A minibinder against a Nocardioides ABM domain-containing protein

Our starting design was an 80-residue minibinder that laid the face of a β-sheet against a mostly helical patch of its target, an ABM domain-containing protein from Nocardioides. All the structures and binding outcomes described here came from computation, with none measured in the laboratory.

Target sequence: MPTRESEGGHPAQQDRGRTTVTTLLISLDLDPDRADEVVRLLRLEMAPWMRQQPGFVSSHWFLAEDRQHCTITVEFESEPEAAEVARATLALPSNPARSWNVGRVDTVADLDFAPRPGLRLER

Starting design: MLYKIIKKLIKKVAKSDDSLTFKVKKKDGKGKVRVQLFKNHENKIRIFMFDEKNGTAFIFSPEDKKMFDKFIEKLEEVLK

A model of the two together, with the target as the first chain:
Amino acid sequence: MPTRESEGGHPAQQDRGRTTVTTLLISLDLDPDRADEVVRLLRLEMAPWMRQQPGFVSSHWFLAEDRQHCTITVEFESEPEAAEVARATLALPSNPARSWNVGRVDTVADLDFAPRPGLRLER
Amino acid sequence: MLYKIIKKLIKKVAKSDDSLTFKVKKKDGKGKVRVQLFKNHENKIRIFMFDEKNGTAFIFSPEDKKMFDKFIEKLEEVLK
Repeated sequence: MPTRESEGGHPAQQDRGRTTVTTLLISLDLDPDRADEVVRLLRLEMAPWMRQQPGFVSSHWFLAEDRQHCTITVEFESEPEAAEVARATLALPSNPARSWNVGRVDTVADLDFAPRPGLRLER
Repeated sequence: MLYKIIKKLIKKVAKSDDSLTFKVKKKDGKGKVRVQLFKNHENKIRIFMFDEKNGTAFIFSPEDKKMFDKFIEKLEEVLK
């Protein structure tokens, strides 16, 4: 998708971030002695799976320095799409090849606490 | 028969930039399995299976004979 805009006729009003993005917050508990194995599986298998889910926008993957906690944020275009992935994520540890426990999966909404005021003081 | 069908779908996904998702369910509504064929980070085919009745999910390689056989058995069970 090109990020450049060809401005040929009339400028459109900038449509600022009105899309509702649903974020999953996923917490995993790891055995620190097996953390490398888990990170490898997350990189090779889970992240590609996640990126190919309907409505996927972005993800961020964090490993705590103690190697016992992984925090993941994944953004989706809609709440139903995020909910499907949340259910699947909670179910994946039932696969005996997985070496992590899912601690928590939450859906949240972007509250956008920095909106521009609609009023201007005109003098 | 399911082996042949699944292997044809794997070949289709191998030639595609997209994953393939489908659901298998019984007419009586008792079982439902969601399946996704996709490529991992190394462009190798993987199978995601989610058994919605039991709340179990797997991601595995079709080259893992043991897991592939279990997957086919599960599909056959749902289709009965």

In the starting model, the binder's second, third and fourth strands set hydrophobic side chains against target Trp49, Leu92 and their neighbours. Polar residues lay around them, including binder Arg46, which formed a salt bridge with target Glu45. Each variant was compared with the parent sequence, meaning the best design up to that point.

1. F48I, in the third strand, was predicted to be deleterious. Binder Phe48 had rested against target Trp49, Ala88 and Leu92, and the variant could not be placed on the target with confidence. Isoleucine is also hydrophobic, but probably lacked the reach and flat surface to span this patch.

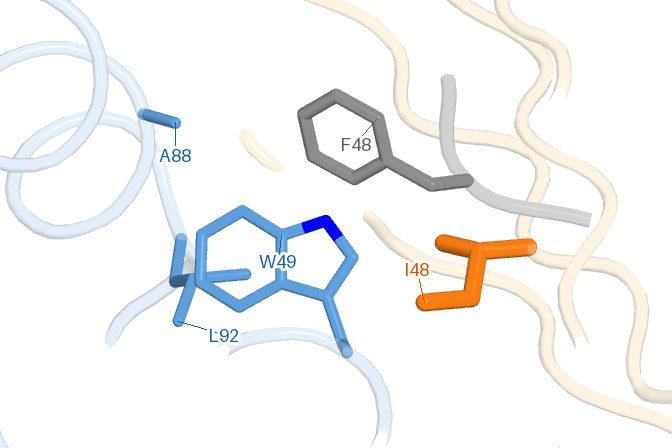
F48I beside target Trp49, Ala88 and Leu92, with the old side chain gray, the new one orange and target residues blue. Dashes in these pictures mark polar contacts in a single prediction; the text counts only contacts that most of the models share.

2. With G55E, in the fourth strand, the modelled interaction got weaker. Binder Gly55 had only grazed target Ala91, and the variant had no reliable binding arrangement. A charged side chain may have been hard to accommodate there, or the fold may have needed glycine's flexibility.

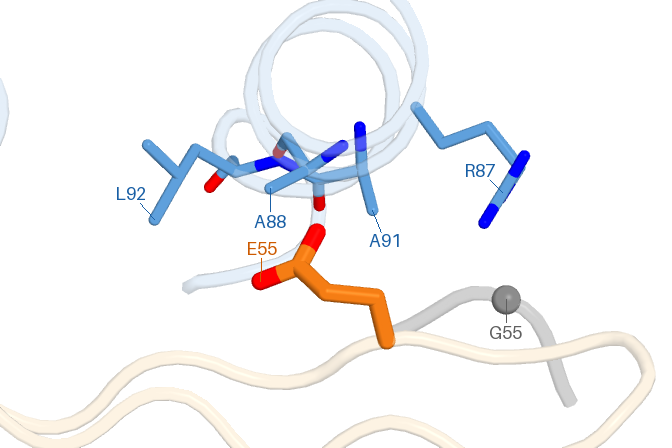
G55E overlaid on the parent's pose, near target Arg87, Ala88, Ala91 and Leu92.

3. V35I, in the second strand, scored below the parent sequence. Binder Val35 had made no lasting contact with the target, yet one extra methylene group left the complex uncertain. The contacts did not explain this result.

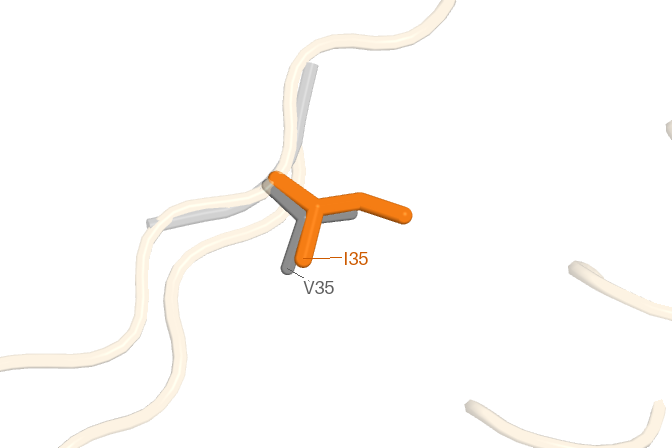
V35I overlaid on the parent's pose, with no target residue close enough to draw.

4. The loop mutation S19D was expected to hurt binding. Binder Ser19 had just brushed target Gln52, and the aspartate variant found no convincing placement. So faint a contact offered little explanation.

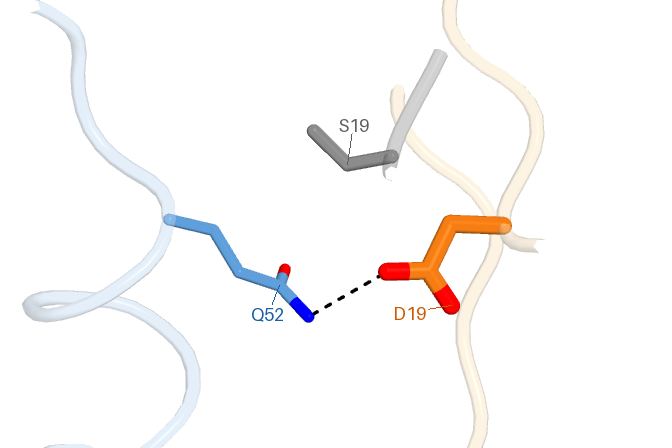
S19D beside target Gln52.

5. R34L, in the second strand, was expected to reduce affinity. Binder Arg34 had hydrogen-bonded to target Gln53, which a leucine side chain cannot do. Losing that polar link may be why the variant's position became uncertain.

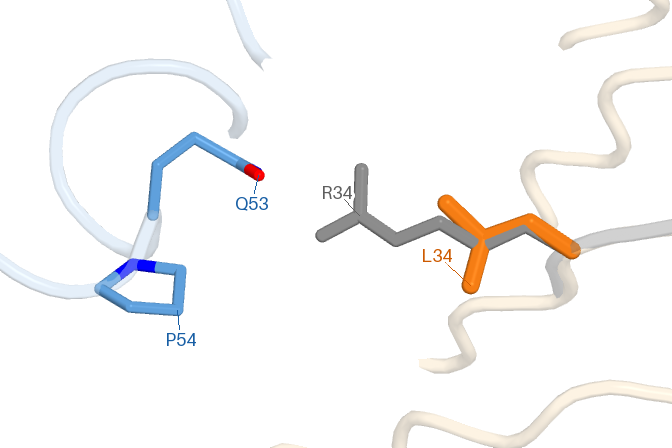
R34L overlaid on the parent's pose, near target Gln53 and Pro54.

6. I59H, in the fourth strand, weakened the modelled interaction. Binder Ile59 had nestled against target Trp49 and Leu92, whereas histidine gave no dependable complex. A polar ring was plausibly a poor match for these greasy neighbours, in shape as well as chemistry.

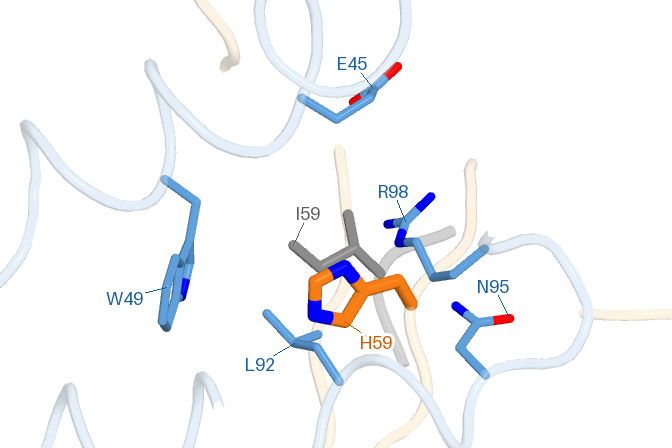
I59H overlaid on the parent's pose, among target Glu45, Trp49, Leu92, Asn95 and Arg98.

7. For Q36N, in the second strand, the prediction was deleterious. Binder Gln36 had hydrogen-bonded to target Trp49 and Gln53, and the variant's placement was unresolved. Asparagine keeps the amide but is one carbon shorter, so it may have fallen short of those partners.

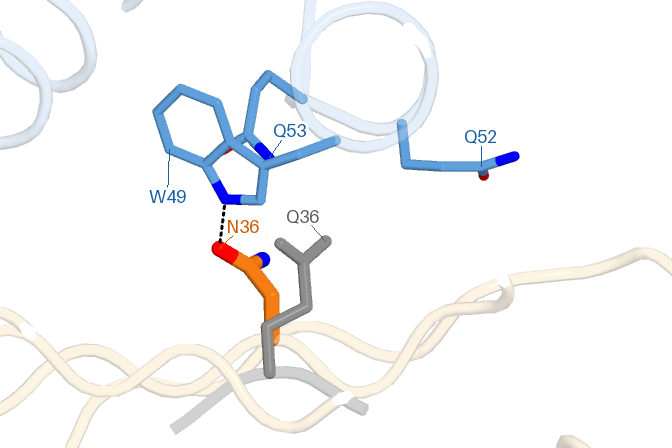
Q36N beside target Trp49, Gln52 and Gln53.

8. F38L, also in the second strand, scored below the parent. The ring of binder Phe38 had covered target Pro48, Trp49 and Gln52, and with leucine no clear binding mode emerged. Hydrophobicity alone was apparently insufficient without the broad aromatic surface.

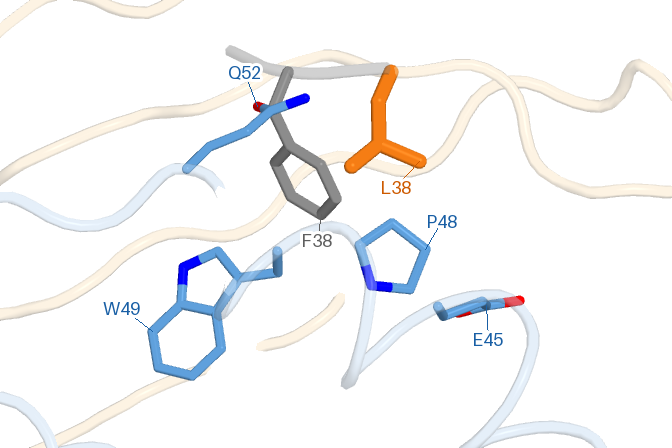
F38L beside target Glu45, Pro48, Trp49 and Gln52.

9. At the same position, F38P was expected to hurt. The complex was again poorly defined. Like leucine, proline removed the aromatic ring that had lain against target Trp49, and its lack of a backbone NH could also have disturbed the binder's sheet.

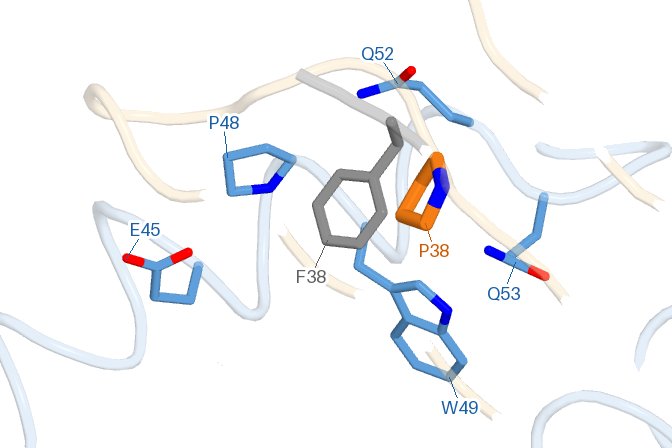
F38P overlaid on the parent's pose, near target Glu45, Pro48, Trp49, Gln52 and Gln53.

10. The modelled interaction got weaker with Q36I. Isoleucine could not supply the side-chain hydrogen bonds of binder Gln36, and no trustworthy arrangement appeared. Together with the asparagine variant, this suggested a need for both polarity and length opposite target Gln53.

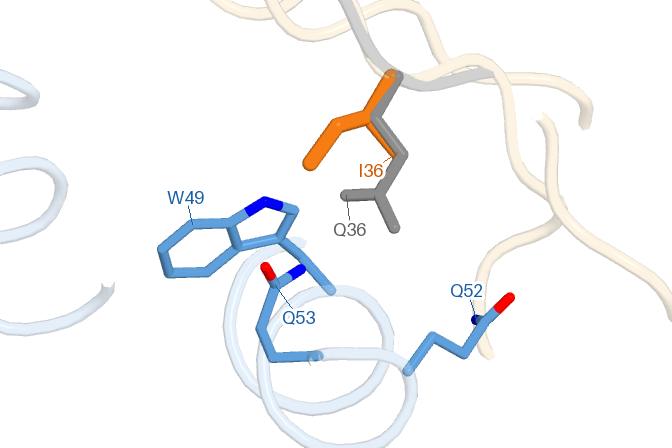
Q36I overlaid on the parent's pose, near target Trp49, Gln52 and Gln53.

11. A57M, in the fourth strand, was predicted to be deleterious. Binder Ala57 had fitted against target Ala91 and Leu92 while its backbone hydrogen-bonded to target Ser94. Methionine left the placement in doubt, perhaps because the surfaces met too closely for a longer side chain.

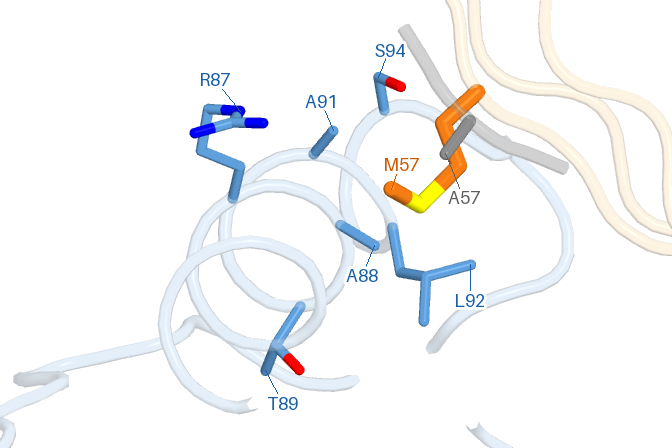
A57M overlaid on the parent's pose, near target Arg87, Ala88, Thr89, Ala91, Leu92 and Ser94.

12. H41K, in the loop after the second strand, was expected to reduce affinity. Binder His41 had touched target Arg43 and Leu44, hydrogen-bonding to the first and, backbone to backbone, to the second. The lysine variant had no settled position, possibly because its positive charge was unwelcome near target Arg43 and Arg51.

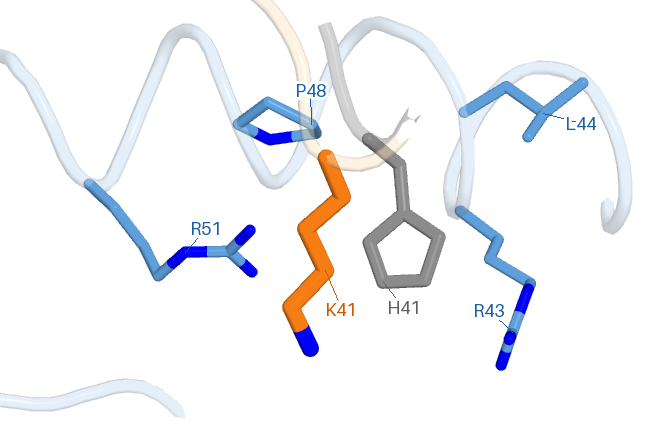
H41K beside target Arg43, Leu44, Pro48 and Arg51.

13. R34P scored below the parent sequence. As with leucine, the side chain that had linked binder position 34 to target Gln53 was gone, and the complex could not be modelled reliably. Proline may additionally have distorted the strand.

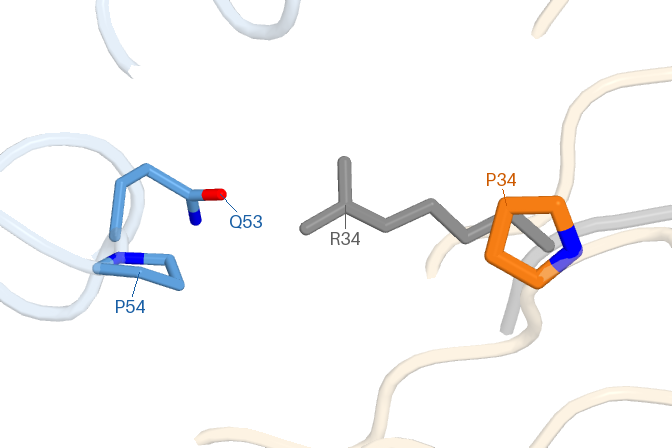
R34P overlaid on the parent's pose, near target Gln53 and Pro54.

14. Binding was expected to suffer with A57F. Binder alanine's close fit against target Ala91 and Leu92 gave way to an uncertain complex. Flexible methionine and rigid phenylalanine had now fared alike, which pointed to bulk as the likely problem.

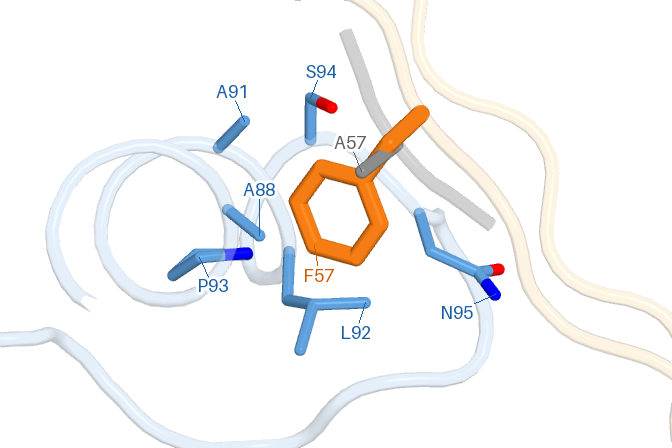
A57F overlaid on the parent's pose, near target Ala88, Ala91, Leu92, Pro93, Ser94 and Asn95.

15. I59V was predicted to be deleterious. Valine keeps the branching of binder Ile59 but is one carbon smaller, and even this change left no convincing placement. It may have underfilled the space beside target Trp49 and Leu92.

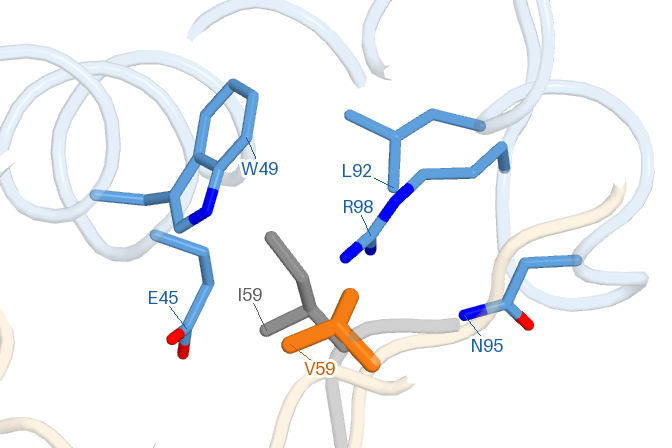
I59V overlaid on the parent's pose, among target Glu45, Trp49, Leu92, Asn95 and Arg98.

16. With I59Y, the modelled interaction got weaker. Tyrosine brought a large ring and a hydroxyl, and the binding mode was unresolved. Taken with histidine and valine, it suggested that the site beside target Trp49 and Leu92 preferred isoleucine's particular size and shape.

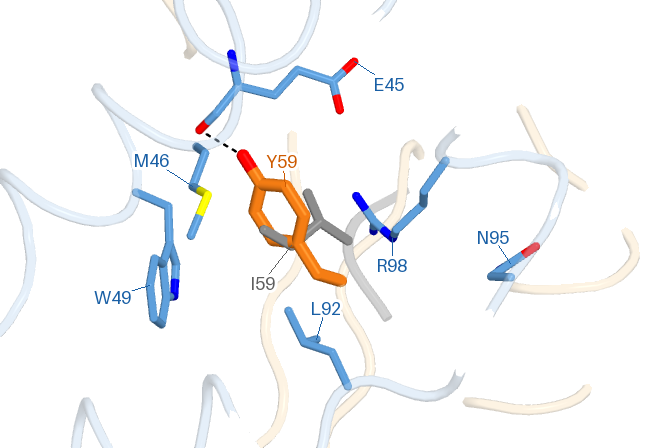
I59Y among target Glu45, Met46, Trp49, Leu92, Asn95 and Arg98.

17. E52K, in the loop after the third strand, was expected to enhance affinity greatly. Binder Glu52 had made no persistent target contact, whereas Lys52 formed a salt bridge with target Glu84 and lay along target Arg87, despite their like charges. Replacing a possible repulsion from Glu84 with an attraction probably outweighed that cost. Elsewhere, binder Asn40 came to rest against target Leu44, and binder Gln36 lost its hydrogen bond to target Trp49. This variant became the parent sequence.

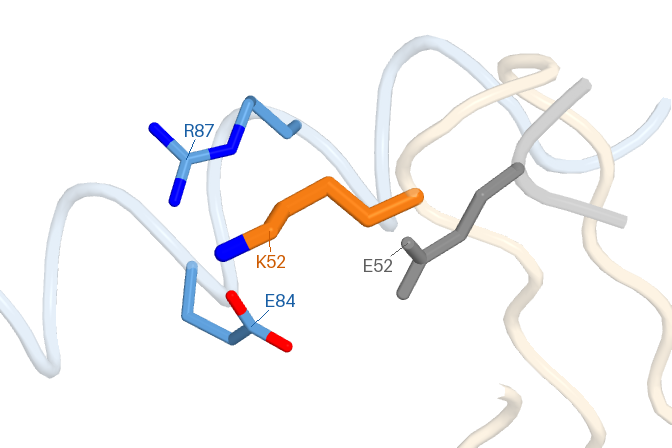
E52K beside target Glu84 and Arg87.

18. H41E, made on that new parent, was predicted to be beneficial. Binder Glu41 gave up histidine's contacts with target Arg43 but kept both the packing and the backbone hydrogen bond with target Leu44. It also leaned on target Pro48 and formed a salt bridge with target Arg51, while binder Asn40 gained packing against target Glu45. A negative charge seemed to suit this arginine-lined edge, consistent with the lysine result, although lysine had been tried on the earlier parent. The mutation was kept.

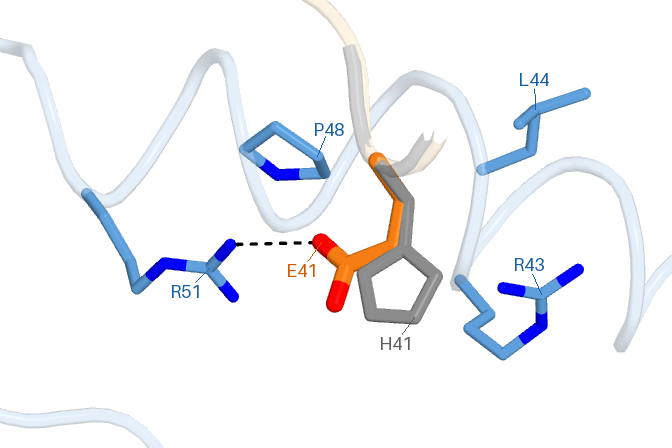
H41E beside target Arg43, Leu44, Pro48 and Arg51.

The best design overall carried E52K and H41E. It scored far above the starting design, and its interface was predicted with confidence.

Final design: MLYKIIKKLIKKVAKSDDSLTFKVKKKDGKGKVRVQLFKNEENKIRIFMFDKKNGTAFIFSPEDKKMFDKFIEKLEEVLK

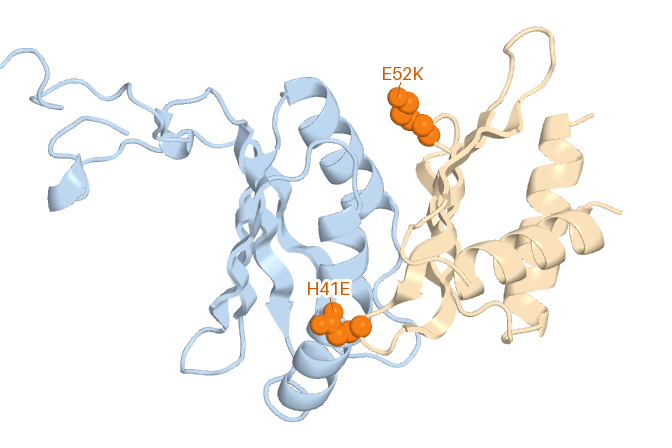
The whole final complex, with the target pale blue, the binder pale orange and the side chains that differ from the start as orange spheres.

What the predictions favored for this target was a closely fitted hydrophobic centre around its Trp49, Ala88, Ala91 and Leu92. On the binder, that meant aromatic rings at positions 38 and 48, isoleucine at 59 and a small alanine at 57, supported by Phe50, which was never varied.

Around that centre, they favored long polar side chains and complementary charges. Binder Arg34 and Gln36 hydrogen-bonded to target Gln53, and in the final model binder Arg34 also paired with target Glu84. Binder Asn40 and Arg46, both untested, engaged target Glu45. The predicted gains came from the flanking loops, with lysine at binder position 52 facing target Glu84 and glutamate at 41 facing target Arg51.

The predictions argued against shrinking the aromatic residues, enlarging position 57, reshaping position 59, losing polar reach at 34 or 36, and placing lysine at 41. They also favored leaving binder Ser19, Val35 and Gly55 alone, for less clear reasons. Because none of the weaker variants gave a well-defined complex, the explanations for those losses remained inferences from the parent's contacts.